Mutating a nanobody against Methylocystis bryophila aryl-sulfate sulfotransferase

Target, the sulfotransferase (possibly just one domain of it): MEKNLDPGPPQKRSITIAGHKTSVSLEAAFWNVLRQLALDEGSSLAALVAKVDAGRGKANLSSALRVYALERTARAE

Starting nanobody, numbered sequentially along the chain, as is the target: EVQLVESGGGLVQPGGSLRLSCAASGRTSSINAMAWFRQAPGQEREFVAGINLDANLILYADSVRGRFTNSRDNSKNTLYLQMNSLRAEDTAVYYCAAAVNVGIITMRRPEKFDYWGQGTLVTVSS

Predicted starting complex, target first:
Amino acid sequence: MEKNLDPGPPQKRSITIAGHKTSVSLEAAFWNVLRQLALDEGSSLAALVAKVDAGRGKANLSSALRVYALERTARAE
Amino acid sequence: EVQLVESGGGLVQPGGSLRLSCAASGRTSSINAMAWFRQAPGQEREFVAGINLDANLILYADSVRGRFTNSRDNSKNTLYLQMNSLRAEDTAVYYCAAAVNVGIITMRRPEKFDYWGQGTLVTVSS
Repeated sequence: MEKNLDPGPPQKRSITIAGHKTSVSLEAAFWNVLRQLALDEGSSLAALVAKVDAGRGKANLSSALRVYALERTARAE
Repeated sequence: EVQLVESGGGLVQPGGSLRLSCAASGRTSSINAMAWFRQAPGQEREFVAGINLDANLILYADSVRGRFTNSRDNSKNTLYLQMNSLRAEDTAVYYCAAAVNVGIITMRRPEKFDYWGQGTLVTVSS
């Protein structure tokens, strides 16, 4: 579990947000976490990405998604 | 059908160590999470540590972080919990659990788990 720190290359996915196709590139670990977080919220991956996009303000979408994944996996509440 | 069998519980002094094992058998290919829960007398069952296999993440309760290590032997479908620096408040029955379809947050909830072992008693006492 703890040995390989290589994140691998970003993986590109095309996500439709409000009728527009948006390309998002994230490392596999972030996609894996985001899929599970979508499951936790009872939503699709696309819906979760759209939610983060709507709330990101001026931040880059890939960056917003990485932060979202980090904050949700760091729960100690 | 998944069967879980825990072992490794016992009596240990404060500061001691124990290693729990959970052997999984049956239709284990559908399992996306395995976890340890514990229940002390008069308490609710609480999450201790777990692995979400789809997210490839190991999670710990704050009360055990740094003292317990969760690991898995893929070749034997066995989940291990190495418990170091044990304290009296760690005394509980420890249960292994497995789930088919849980997320990272919901795997901390015992009601989301489909399969349970019989439990193994850990007693930390002088």

All structures and effects described here are a structural model's predictions, plausible but never checked by measurement.

1. The first mutant changed V to L at position 102 and T to Y at position 106, both in the binder's CDR3. The starting design, serving as the parent, had no reliable pose, so neither old residue had known contacts. With these mutations, binding was expected to decrease relative to the parent. The larger side chains gave no dependable pose either, leaving the drop unexplained.

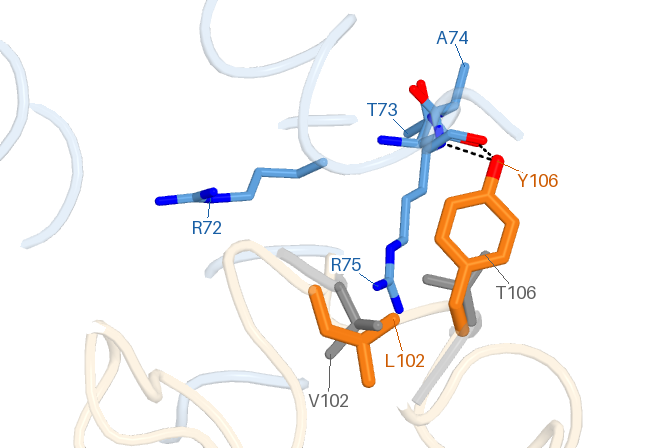
V102L and T106Y near target R72 to R75, with the old binder laid onto the new pose, old side chains in gray, new ones in orange and target residues in blue. Throughout, dashed lines are the polar contacts of just the one model drawn; the description keeps to bonds found in a majority of the models.

2. Next came I to V at position 105 and T to D at position 106, two CDR3 residues with no established partners. According to the model, the pair weakened binding. One mutation trimmed a hydrophobic side chain and the other added negative charge, but with the pose still uncertain, neither could be singled out.

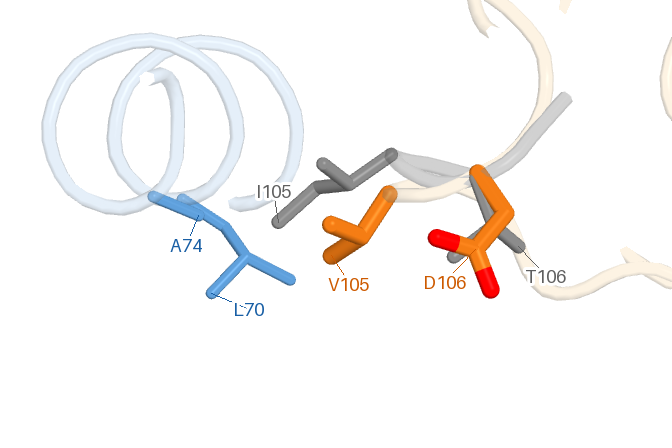
I105V and T106D with target L70 and A74, the old binder laid onto the new pose.

3. This mutant combined I to T at position 51 in CDR2 with V to M at position 102 in CDR3, again with the old contacts unknown. It was predicted to bind less avidly than the parent and did not dock convincingly. Position 51 usually faces into a nanobody's fold, so a polar residue there may have been unhelpful.

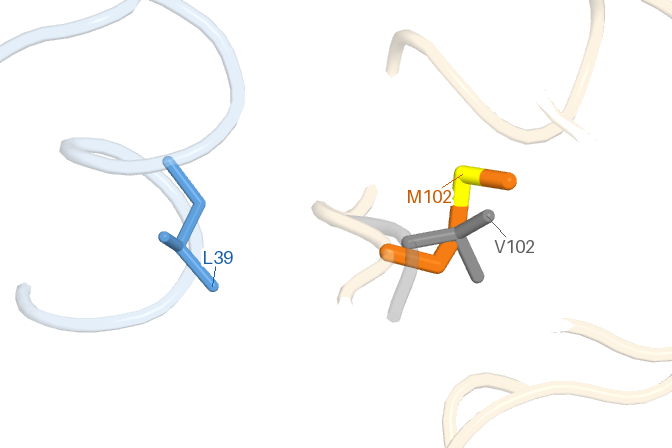
V102M beside target L39.

4. Here the only mutation was I to V at position 58, a CDR2 residue whose surroundings were unresolved in the parent. Should the binder carry it, the model indicated, affinity would hold about steady. V58 made no consistent contact with the target, so losing a methyl group apparently mattered little. The starting design remained the parent.

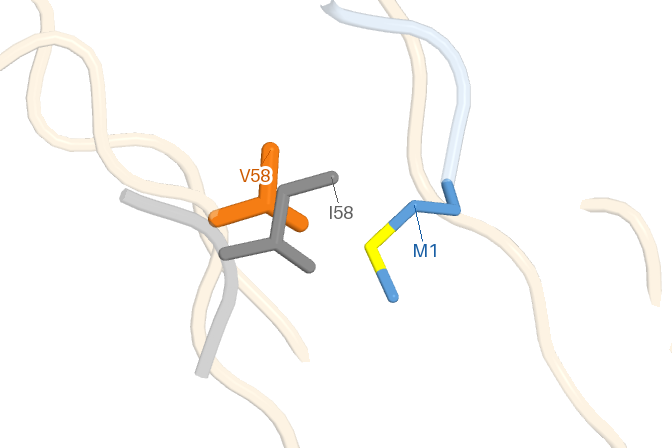
I58V with target M1.

5. The next pair was D to T at position 54 in CDR2 and G to S at position 103 in CDR3, neither of which had assignable contacts. With both in place, binding was expected to fall below the parent's. No trustworthy pose emerged. Replacing glycine restricts the shapes a loop can take, which was one possible cause.

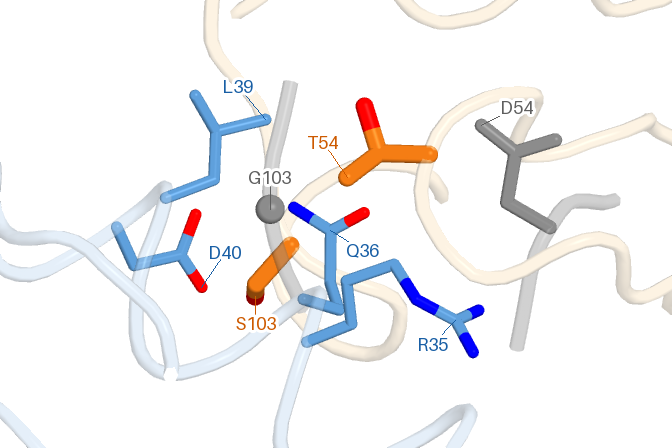
D54T and G103S with target R35, Q36, L39 and D40.

6. This mutant took N to D at position 32 in CDR1 and L to G at position 59 in CDR2, where the parent's contacts were also unknown. The model had these mutations reducing binding. Placement on the target stayed ambiguous, so the added charge and the deleted side chain were equally open to suspicion.

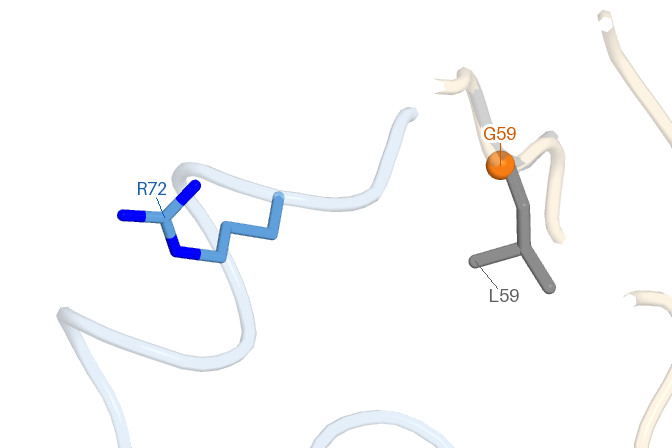
L59G near target R72, with the old binder laid onto the new pose.

7. V to G at position 102 was tried alone, removing a CDR3 side chain with no identified partner. This binder was predicted to hold the target less tightly than the parent. There was no settled pose to explain why, though the branched valine might have helped keep the loop in shape.

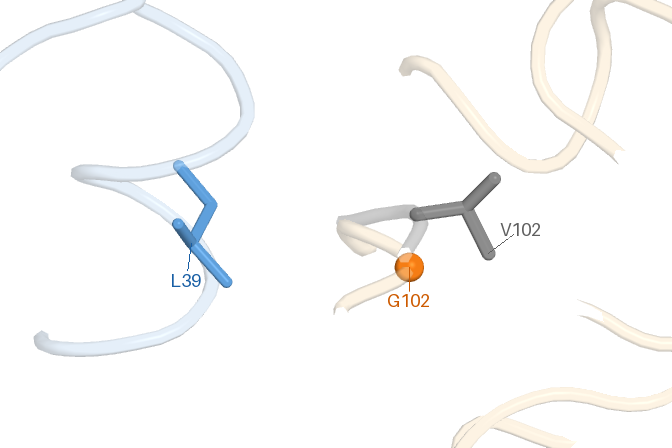
V102G beside target L39.

8. Two CDR2 residues with no defined contacts were changed together, D to N at position 54 and L to I at position 59. If the binder carried both, its predicted affinity rose, and this mutant became the parent. A credible pose now appeared, with N54 resting against target Q36 and I59 just grazing target A76. Removing a negative charge may have suited a helix bearing target D40, but the two mutations were not separated.

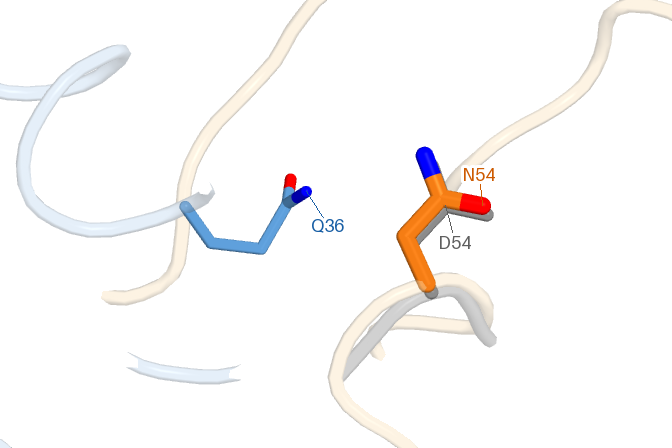
D54N beside target Q36.

9. Then came N to R at position 54 and F to M at position 113. N54 had lain against target Q36, while F113 in CDR3 had no lasting target contact. With this pair, binding was expected to increase, and both were carried forward. R54 still leaned on Q36, and M113 stayed off the interface. Elsewhere, binder N52 gained a hydrogen bond to Q36 and binder N101 lost its contact with target L39. A small rearrangement around Q36 may have helped, though either mutation could have caused it.

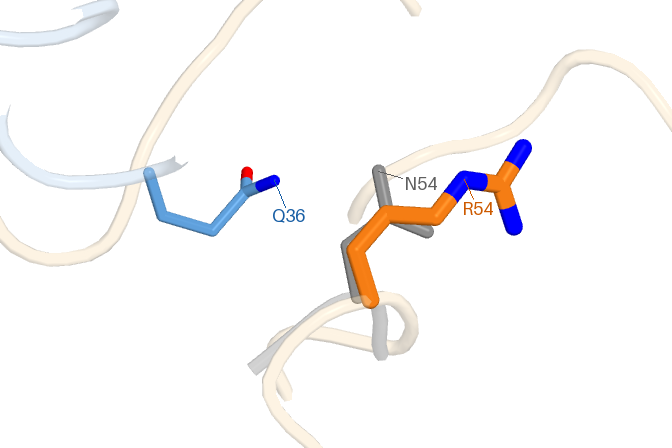
N54R beside target Q36.

10. This mutant changed N to R at position 32 and A to L at position 55 in CDR2. The binder's N32 had hydrogen-bonded to target Q36, and A55 had sat against target V33. According to the model, binding dropped sharply. The pose was no longer reliable, and the parent was kept. A long, charged arginine probably could not reproduce the short asparagine's bond, although leucine's extra bulk might also have contributed.

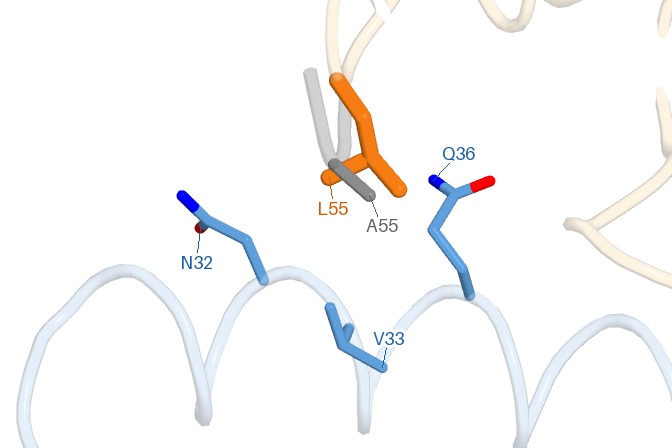
A55L with target N32, V33 and Q36.

11. A to L at position 55 was now paired with I to W at position 105. A55 had touched target V33. I105 had contacted target L37, D40 and E77, with its backbone hydrogen-bonded to D40. The mutant was predicted to bind more avidly and replaced the parent. L55 spread across target N32, V33 and Q36. W105 kept the backbone bond, lay against D40, R72, R75 and A76, and added a hydrogen bond to the R72 backbone. Tryptophan's broad ring and NH donor plausibly outweighed the loss of its position's L37 and E77 contacts, along with those of binder I104 to target V33 and binder R108 to target A76. Since leucine was tolerated here, R32 looked the likelier problem in mutant 10.

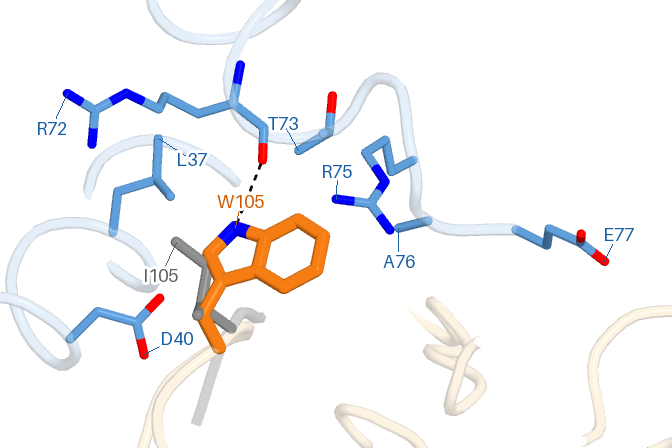
I105W among target L37, D40, R72, T73, R75, A76 and E77.

12. L to A at position 55 removed the leucine that covered target N32, V33 and Q36. With alanine restored, computed affinity rose, making this the parent. A55 touched only V33, and framework R65 gained a hydrogen bond to the backbone of target R75. Leucine's wider contact had apparently been a burden, perhaps keeping the binder from seating fully. This mutant differed from mutant 9 only by W105, so the predicted gain between them belonged to the tryptophan.

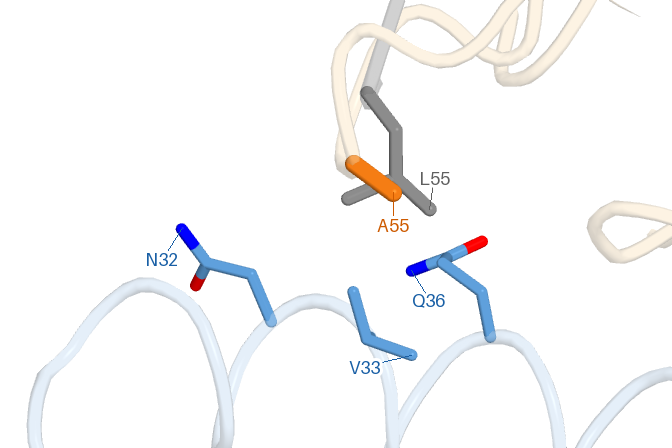
L55A with target N32, V33 and Q36.

13. Next were N to R at position 32 and I to F at position 104 in CDR3. Binder N32 had hydrogen-bonded to target Q36, while I104 had nestled against target Q36 and L37 and bonded to D40 through its backbone. Binding was expected to fall far below the parent's, and the pose became uncertain. Losing the asparagine's bond was again a candidate, as was a rigid ring fitting poorly in the isoleucine's place.

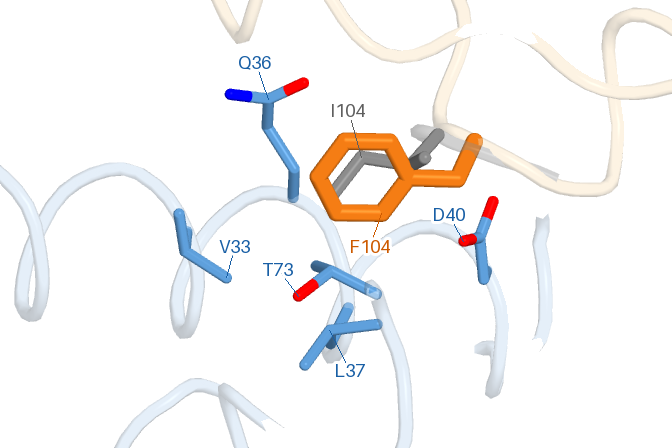
I104F among target V33, Q36, L37, D40 and T73.

14. This mutant had L to I at position 57 in CDR2 and V to E at position 102. L57 had rested on target T73 and A76, and V102 had only brushed target Q36 and L39. The model showed a large loss of binding. I57 reached T73 alone, E102 remained peripheral, and binder G103 lost its backbone hydrogen bond to target D40. Repulsion between the glutamate and D40 may have displaced the loop, while isoleucine's different branching may have cost the A76 contact.

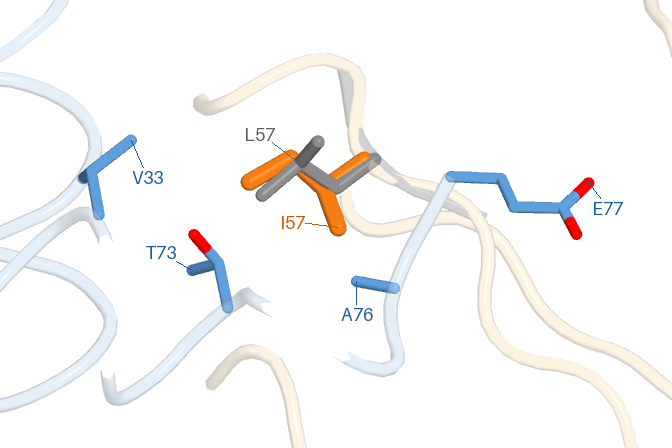
L57I with target V33, T73, A76 and E77.

15. N to D at position 32 went in with I to N at position 104. The old residues had supplied, respectively, a hydrogen bond to target Q36, and packing on Q36 and L37 plus a backbone bond to D40. This binder was predicted to bind much less avidly than the parent, and it had no dependable pose. Aspartate lacks asparagine's side-chain donor, and a polar residue is a poor partner for L37, so either mutation could have been responsible.

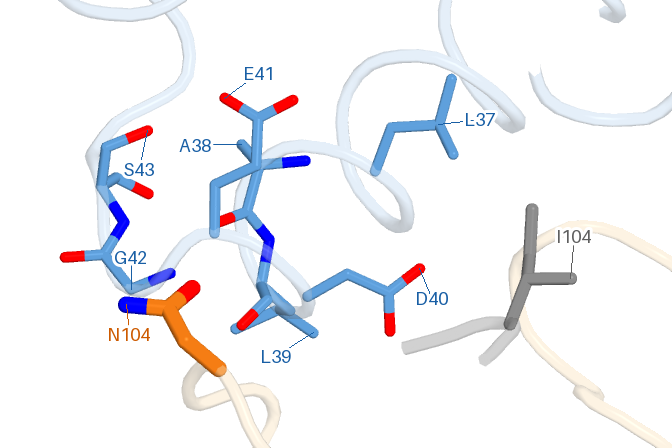
I104N with target L37 to S43, the mutant laid onto the earlier design's pose.

16. R to G at position 54 deleted the side chain lying against target Q36. Should the binder carry it, predicted affinity would stay roughly level, so the parent was retained. G54 made only glancing contact with target N32 and Q36. The arginine therefore seemed dispensable, suggesting that the earlier gains owed little to its positive charge.

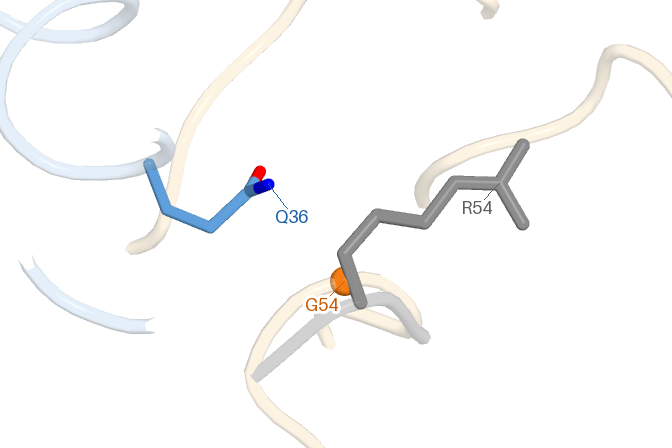
R54G beside target Q36.

17. This mutant combined I to P at position 58 with W to K at position 105. The I58 backbone had hydrogen-bonded to that of target E77. W105 had covered target D40, R72, R75 and A76 and bonded to D40 and the R72 backbone. With both mutations, binding was expected to decrease steeply, and no clear pose survived. Proline has no backbone NH to donate, and lysine replaced a broad ring with a positive charge near two target arginines, so both were plausible causes.

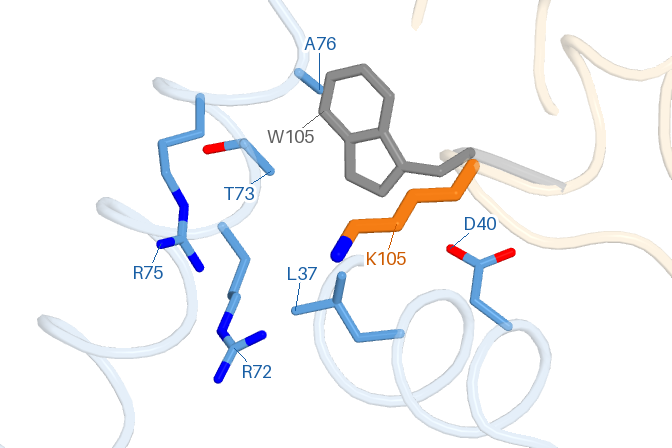
W105K among target L37, D40, R72, T73, R75 and A76.

The best design overall was mutant 12, predicted to bind far better than the start and with a confidently modelled interface. It carried D to R at position 54, L to I at position 59, I to W at position 105 and F to M at position 113.

Its sequence: EVQLVESGGGLVQPGGSLRLSCAASGRTSSINAMAWFRQAPGQEREFVAGINLRANLIIYADSVRGRFTNSRDNSKNTLYLQMNSLRAEDTAVYYCAAAVNVGIWTMRRPEKMDYWGQGTLVTVSS

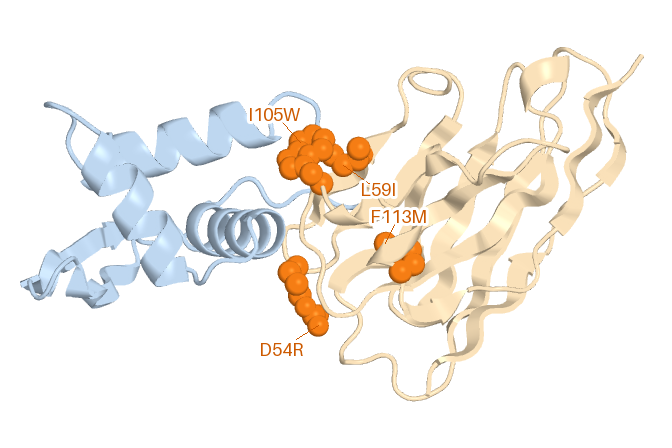
The whole final complex, with the target in pale blue, the binder in pale orange and side chains that differ from the start as orange spheres.

The predictions favored a binder that gripped target D40 through the backbone of CDR3 residues 103 to 106, with a further hydrogen bond from the T106 side chain. They favored a branched hydrophobe at 104 against target Q36 and L37 and, most clearly, tryptophan at 105, reaching target R72, R75 and A76. Target Q36 was served by neutral amides, binder N32 and N52, and target V33 was better met by a small alanine at 55 than by leucine.

At the target's C-terminal end, the modelled interface used binder L57 on T73 and A76, I59 on A76, and the I58 backbone and Y60 on E77. Binder D62 and R65 formed salt bridges with target R75 and E77, respectively. The framework contacts were never varied, whereas position 54 tolerated even glycine.

The predictions argued against charged residues at binder position 32, replacing V102, aromatic or polar residues at 104, proline at 58 and lysine at 105. Apart from glycine at 102, those mutations all came in pairs, so the individual warnings remained inferences.